Mutating a minibinder against a Roseobacteraceae spike base protein

The starting design was an 88-residue minibinder set against a Roseobacteraceae spike base protein of the RCAP_Rcc01079 family, or possibly one domain of it. Every structure and binding outcome here was computed rather than measured.

Target sequence: MTPSDTTDLAEVAIGLYVETGGALEMTTVRGETRTVQVADFSILPVGVTRVHATGTTASGIHALVLT

Starting design: MSSKDFERMVIKGKEMAKILKEQKKAFDKDEDDDDFKKKMKKLSESSSSFLRYIFKKNGLKPTKKNIQDMFANNGDYLAEEFKKFLAS

Folding the sequences together gives this model.
Amino acid sequence: MTPSDTTDLAEVAIGLYVETGGALEMTTVRGETRTVQVADFSILPVGVTRVHATGTTASGIHALVLT
Amino acid sequence: MSSKDFERMVIKGKEMAKILKEQKKAFDKDEDDDDFKKKMKKLSESSSSFLRYIFKKNGLKPTKKNIQDMFANNGDYLAEEFKKFLAS
Repeated sequence: MTPSDTTDLAEVAIGLYVETGGALEMTTVRGETRTVQVADFSILPVGVTRVHATGTTASGIHALVLT
Repeated sequence: MSSKDFERMVIKGKEMAKILKEQKKAFDKDEDDDDFKKKMKKLSESSSSFLRYIFKKNGLKPTKKNIQDMFANNGDYLAEEFKKFLAS
């Protein structure tokens, strides 16, 4: 996925997989925007509606979605 | 914007999806920003150790293809191993 300050994810994620760690700024399903530090090669069990470009230095971020 | 063409990983393991939802619910309850940051950092480190462990155990390199295959095709196995990892 590509982080965006203005565009929500096409599908609400039940988690994120992150290839390269760093800062991650996201809006959760509770409507709060939070910034966290995350490790390389990690799974974050968060309900996420948006991943923000401005506050995010982590990369290789993938939305984990159900089929 | 609603395209399935976004880079995303599909989870087909029902038990893995259940675990992620349960962990998400626990962390979404924590409204204190400092506590949320600390807990999320620790969780990301634990999940990184778990992923490294599970890929090493199965003799797999953590390529994008192997990671996607794990979530899409081996999700119930991943869920069982994650339960063991958390209990240890």

A short binder strand paired with the backbone of target A63 and V65, laying binder M9 against target Y17, H62 and L64. The binder's first helix covered target I14 and the P45 to G47 loop. Its second ran along target R34 to V46, and its third reached target Y17, F41, I43 and L64. Each mutant was made from the template, meaning the best binder so far.

Introducing I11V into the starting design improved predicted binding. Just past the binder strand, valine kept the backbone hydrogen bond to target V65 and the contact with L64, but exchanged target I14 for L66. The smaller branched side chain may have fitted this hydrophobic patch more easily. This mutant became the template.

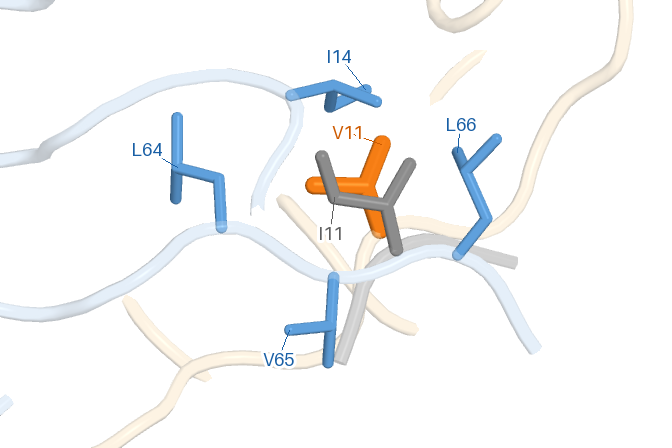
I11V beside target I14, L64, V65 and L66, with the old side chain gray, the new one orange and target residues blue. The close-ups each come from a single predicted structure, whose polar contacts are dashed; the description keeps to bonds found in a majority of the models.

M9F with K37D made for a worse predicted binder. In the strand, F9 kept methionine's partners and added target L64. In the second helix, D37 left target T35 for V36 and a salt bridge with R34. The added contacts did not explain the decline, though a rigid ring may have suited position 9 less than a flexible chain.

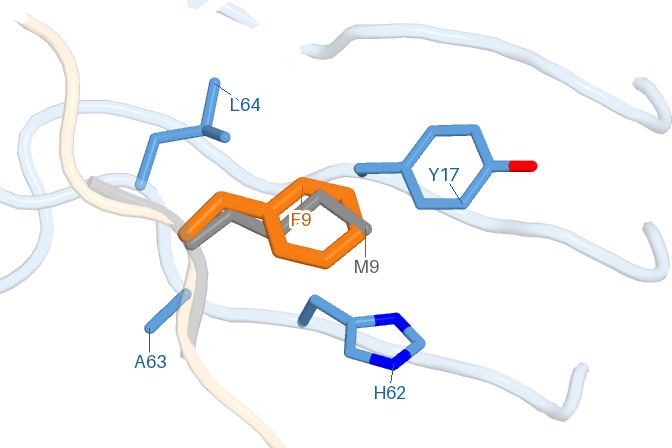
M9F with target Y17, H62, A63 and L64.

F6I, placed in the template, left predicted binding about where it was. In the loop before the strand, isoleucine retained target M1 and I61, added T2, P3, L9 and V51, and formed a backbone hydrogen bond with target M1. The wider footprint brought no clear benefit, and the template stayed.

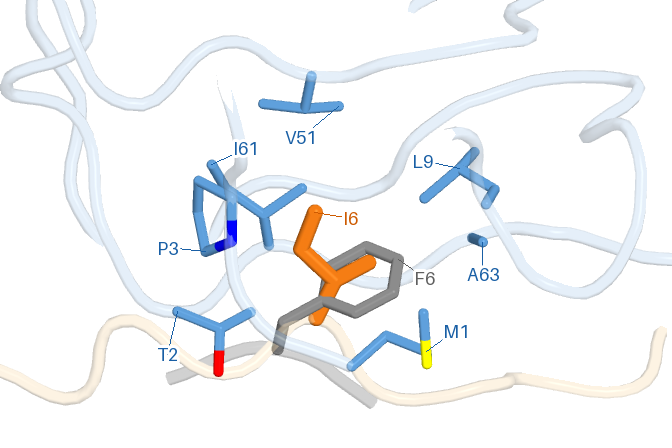
F6I among target M1, T2, P3, L9, V51 and I61.

When E7M and I67Y were introduced, modelled binding weakened. M7 still touched target H62 but lost the strand's backbone bond to target A63. In the third helix, Y67 kept target Y17 and lost F41, which also parted from binder L51 and F55. Either looser strand pairing or the uncovered aromatic ring could have been responsible.

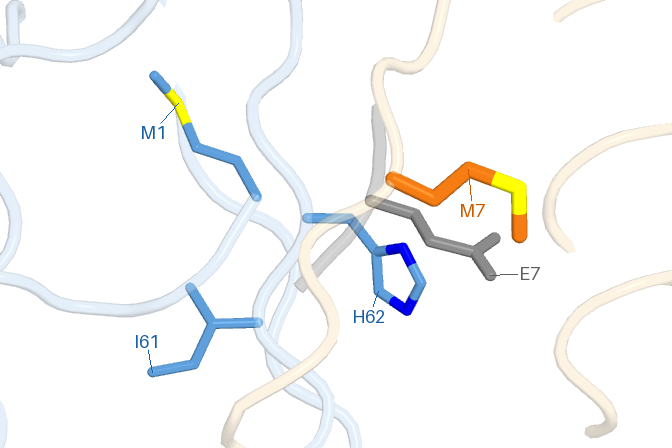
E7M near target M1, I61 and H62.

K37D with L43Y gave an essentially unchanged binder in the prediction and was not kept. D37 again traded target T35 for V36 and a salt bridge to R34, while binder D30 lost its hydrogen bond to that arginine, perhaps offsetting the gain. In the second helix, Y43 rested against target P45 as leucine had.

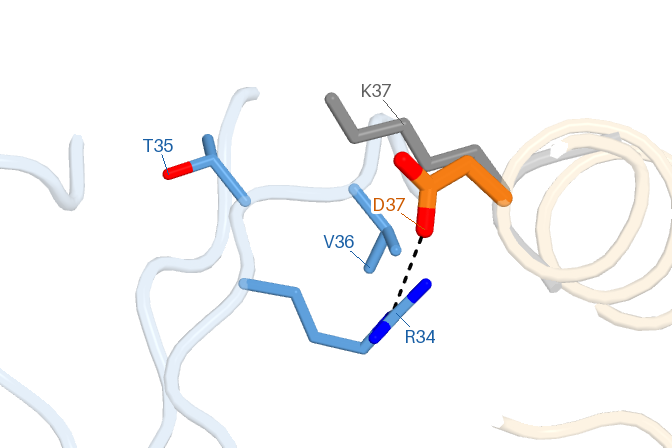
K37D with target R34, T35 and V36.

D5Y and P62L together shifted predicted binding favorably. Binder D5 had only grazed target I61, and Y5 found no lasting partner. Loop residue L62 met target F41 as proline had, while binder F55 and I67 lost that ring and binder F36 gained target V46. Leucine may have covered the ring better or relaxed the loop, but neither mutation was isolated. Both entered the template.

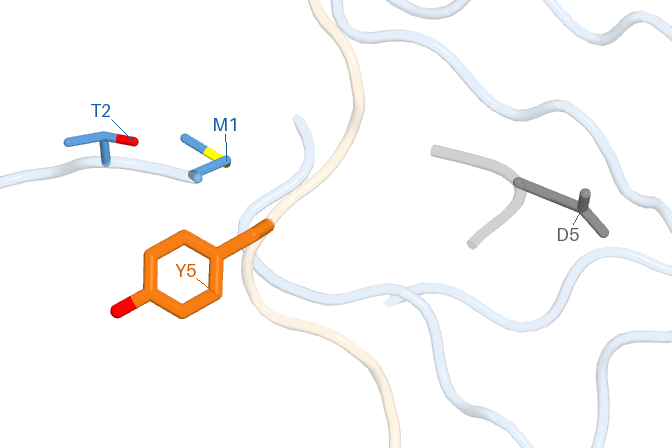
D5Y near target M1 and T2, with the old binder laid onto the new pose.

With V11T and K37L introduced, predicted binding fell sharply. V11 had held target L64 and L66 and bonded to the V65 backbone, whereas T11 merely brushed target L66 and T67. L37 firmed up a faint contact with target V36. Threonine is about the size of valine, so its hydroxyl in a hydrophobic patch seemed the likelier cause.

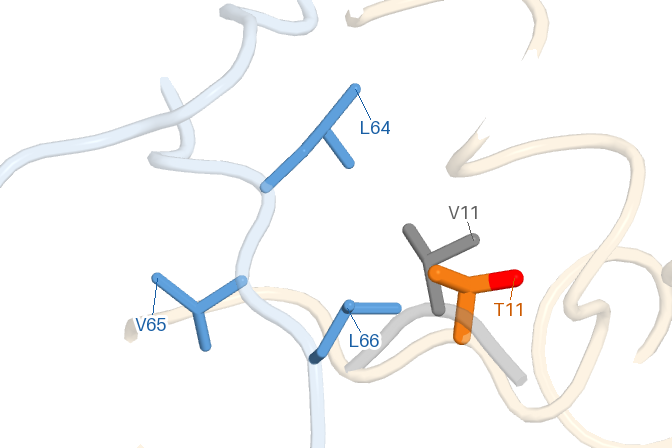
V11T beside target L64, V65 and L66.

F36T with S47F made for a far worse predicted binder, which could not be placed reliably on the target. In the template's second helix, F36 had lain against target M26, R34, V36 and V46, and S47 had hydrogen-bonded to the backbone of target I43. Shrinking a hydrophobic anchor and crowding a close polar contact were both plausible causes.

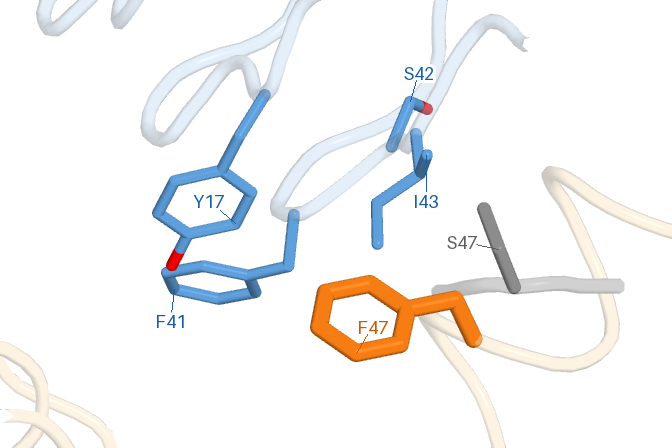
S47F with target Y17, F41, S42 and I43.

Y5I and K24M moved modelled binding unfavorably. I5 made only glancing contact with target M1 and T2. In the first helix, M24 kept target I14 and V46, added G47 and bonded to the P45 backbone. Elsewhere, binder E31 lost its salt bridge to target R30. These mixed changes did not single out either mutation.

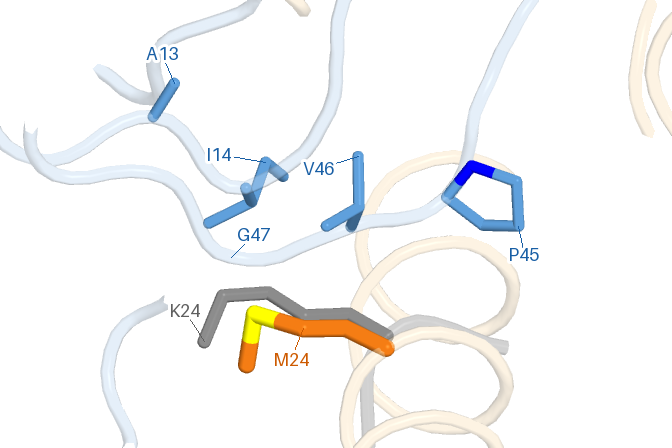
K24M among target A13, I14, P45, V46 and G47.

When F6Y and R8E went into the template, predicted binding weakened. Y6 gave up target V51 and only skimmed H62. Strand residue E8 still touched target V65 but brought a negative charge close to target E11. Repulsion there, or a hydroxyl poorly suited to the nonpolar surroundings of position 6, may have accounted for the loss.

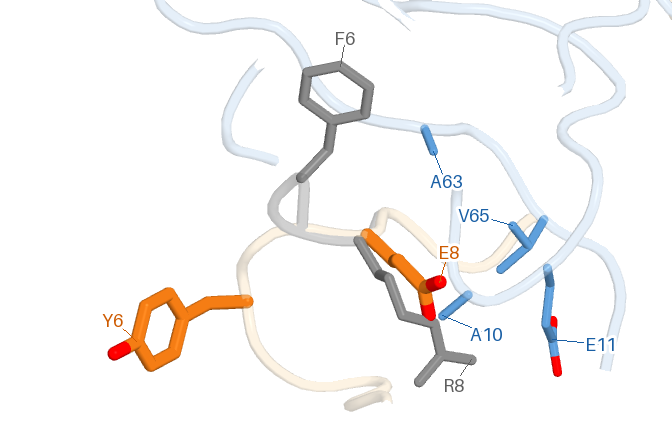
F6Y and R8E near target A10, E11, A63 and V65, with the old binder laid onto the new pose.

F6I with D33S produced a better predicted binder. Where F6 had touched only target V51, I6 nestled among target L9, V51, I61, H62 and A63. At the start of the second helix, S33 gave up a salt bridge to target R34. Fuller packing may have helped, but F6I alone had been neutral in an earlier template, so D33S or the changed background could have mattered. Both were carried forward.

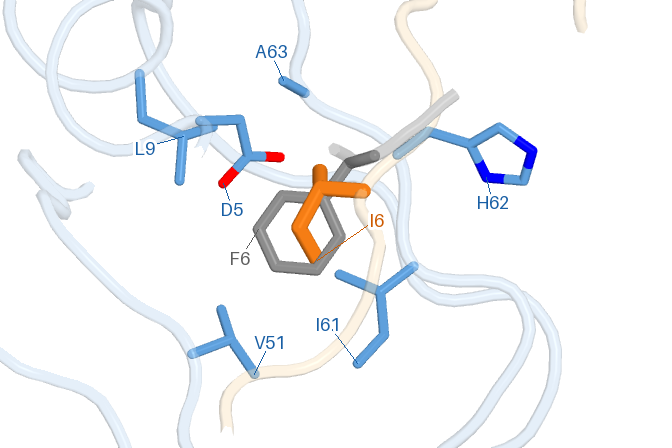
F6I among target L9, V51, I61, H62 and A63.

A17Q and K37D, placed in this template, shifted computed binding for the worse. In the first helix, Q17 touched target L66 as alanine had. D37 kept target V36 and formed its salt bridge with R34, while binder F36 lost target V36. That loss had also accompanied a neutral result, so polar glutamine against leucine was a reasonable suspect.

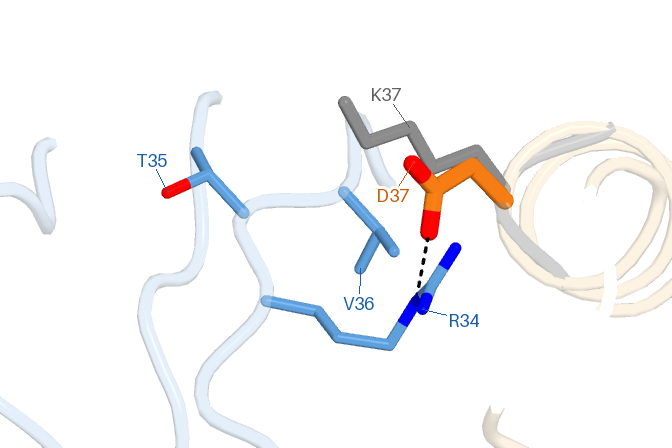
K37D beside target R34, T35 and V36.

Introducing E7G and K24A left predicted binding essentially unchanged. G7 lost its contact with target H62, but its backbone bonded to target I61 as well as A63. A24 retained target V46 and let go of I14, P45 and G47. Both long side chains appeared dispensable, unless opposing effects cancelled. The template was retained.

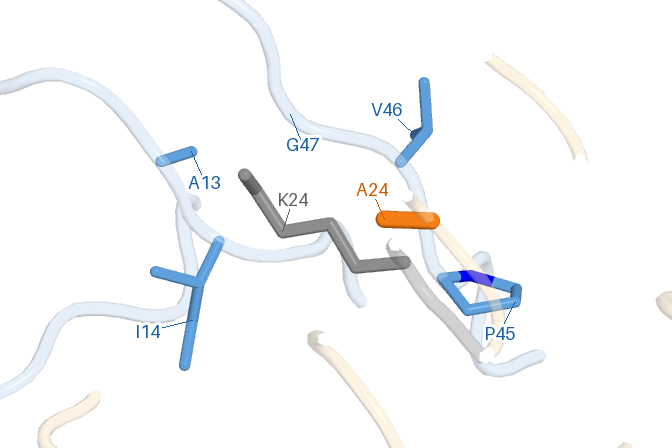
K24A with target A13, I14, P45, V46 and G47.

M9F with K37D, repeated on the newer template, made for a far worse predicted binder. F9 had the same partners as methionine, and D37 again bridged to target R34. Binder F36, however, lost both target V36 and V46. The pair may have disturbed the seating of the second helix.

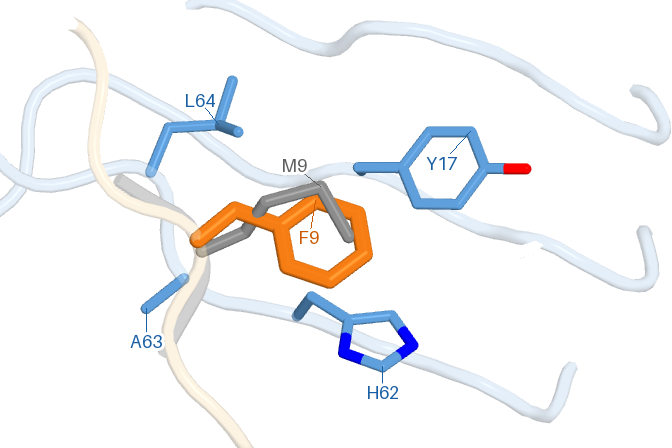
M9F against target Y17, H62, A63 and L64.

K24R and K64A shifted predicted binding unfavorably. R24 stayed on target P45, V46 and G47 but lost I14. In the third helix, A64 remained peripheral, as lysine had been. Binder A17 also lost target L66. Alanine at position 24 had shed target I14 without evident cost, so that loss alone was a poor explanation.

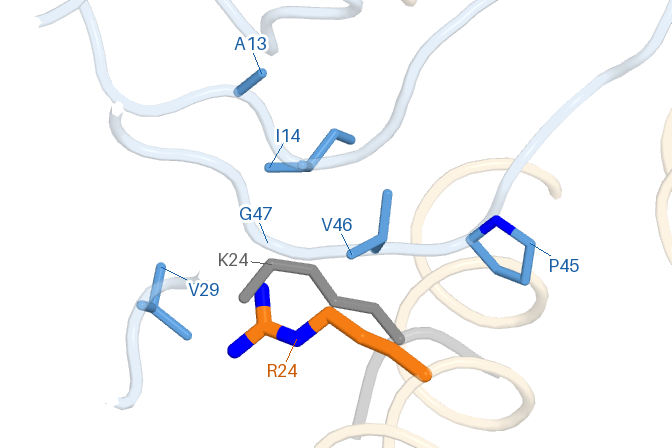
K24R near target I14, V29, P45, V46 and G47.

When S2Q and F27L were introduced, modelled binding weakened greatly. Neither residue at position 2 engaged the target consistently, and L27 in the first helix still met target P45. Aromatic rings stack well on proline, which leucine may have failed to reproduce, but the contacts did not account for so large a drop.

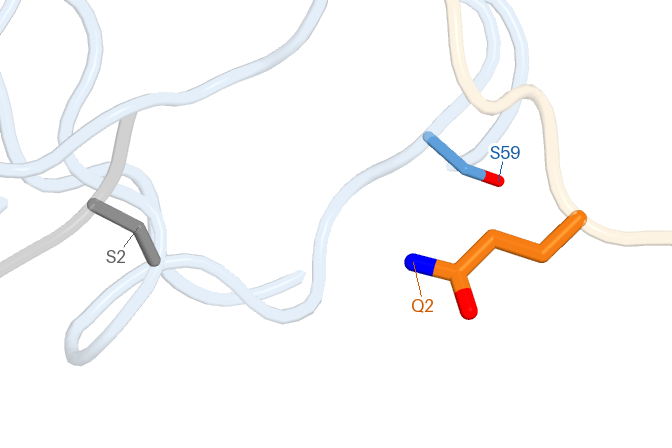
S2Q and target S59, with the old binder laid onto the new pose.

M9E with R52Y gave a much poorer predicted binder. E9 preserved the strand pairing and hydrogen-bonded to target H62, but lost target Y17. In the second helix, Y52 kept target F41 while forfeiting arginine's salt bridge to target D40. Both the charge in a largely nonpolar site and the missing ion pair could have contributed.

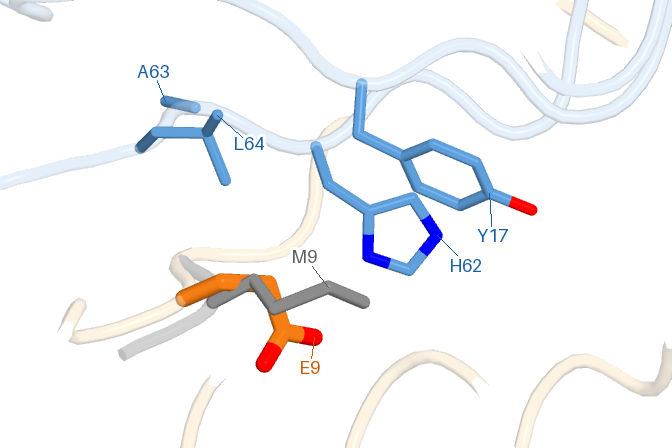
M9E with target Y17, H62, A63 and L64.

M9Y and K41Y moved predicted binding sharply for the worse. Y9 kept methionine's contacts, and Y41 in the second helix added target V38 to Q37. Meanwhile, binder K21, K24 and D28 lost target I14, P45 and V29, respectively. As with phenylalanine, a ring at position 9 may have fitted poorly, though it was never tested alone.

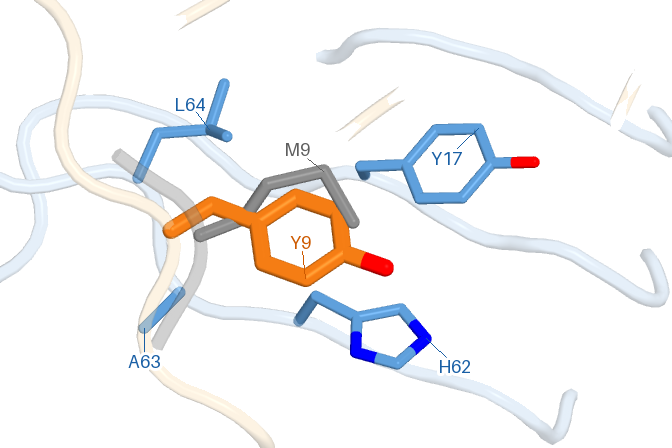
M9Y beside target Y17, H62, A63 and L64.

With Y5Q and L51I introduced, predicted binding was much weaker. Q5, like tyrosine, had no persistent partner. In the second helix, I51 kept target F41 and I43 but lost Y17, and binder R52 came off target F41. Branching nearer the backbone may have spoiled the fit, although an indirect role for Y5 remained possible.

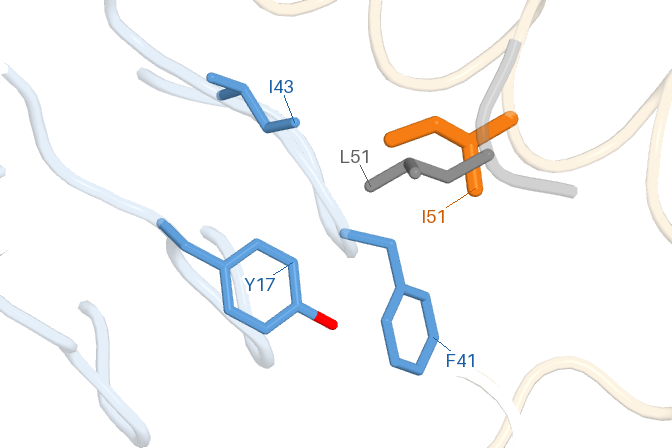
L51I with target Y17, F41 and I43.

The best design overall carried D5Y, F6I, I11V, D33S and P62L. It was predicted to bind far better than the start, with a confidently modelled interface.

Final design: MSSKYIERMVVKGKEMAKILKEQKKAFDKDEDSDDFKKKMKKLSESSSSFLRYIFKKNGLKLTKKNIQDMFANNGDYLAEEFKKFLAS

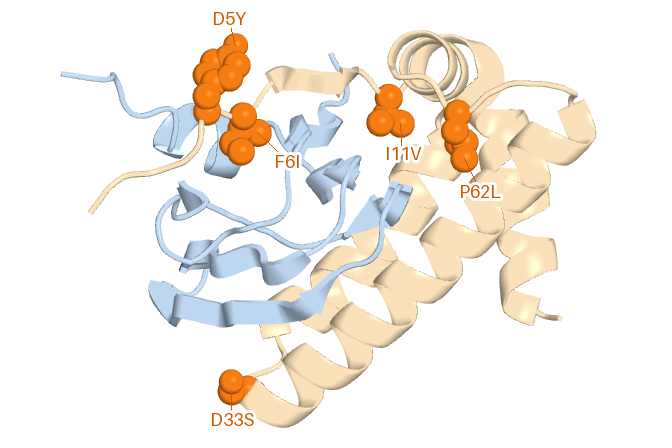
The whole final complex, with the target pale blue, the binder pale orange and side chains that differ from the start as orange spheres.

Taken together, the predictions favored a binder strand paired with target A63 and V65 and supported by nonaromatic hydrophobic side chains: isoleucine at 6, flexible methionine at 9 and valine at 11. Only the valine's benefit was isolated, so the other preferences were inferred from paired mutations. In the binder's helices, they favored F27 against target P45, F36 against target M26 and V36, small polar S47 at the backbone of target I43, L51 reaching target Y17, and positive R52 beside target D40. Leucine at 62, against target F41, was favored together with tyrosine at 5.

Changes to avoid, on these predictions, were rings or a negative charge at binder position 9, a polar group at 11, an acid at 8 near target E11, bulk at 47, smaller side chains at 27 and 36, and isoleucine at 51. A salt bridge to target R34 appeared unnecessary, and extra contacts alone did not reliably improve predicted binding.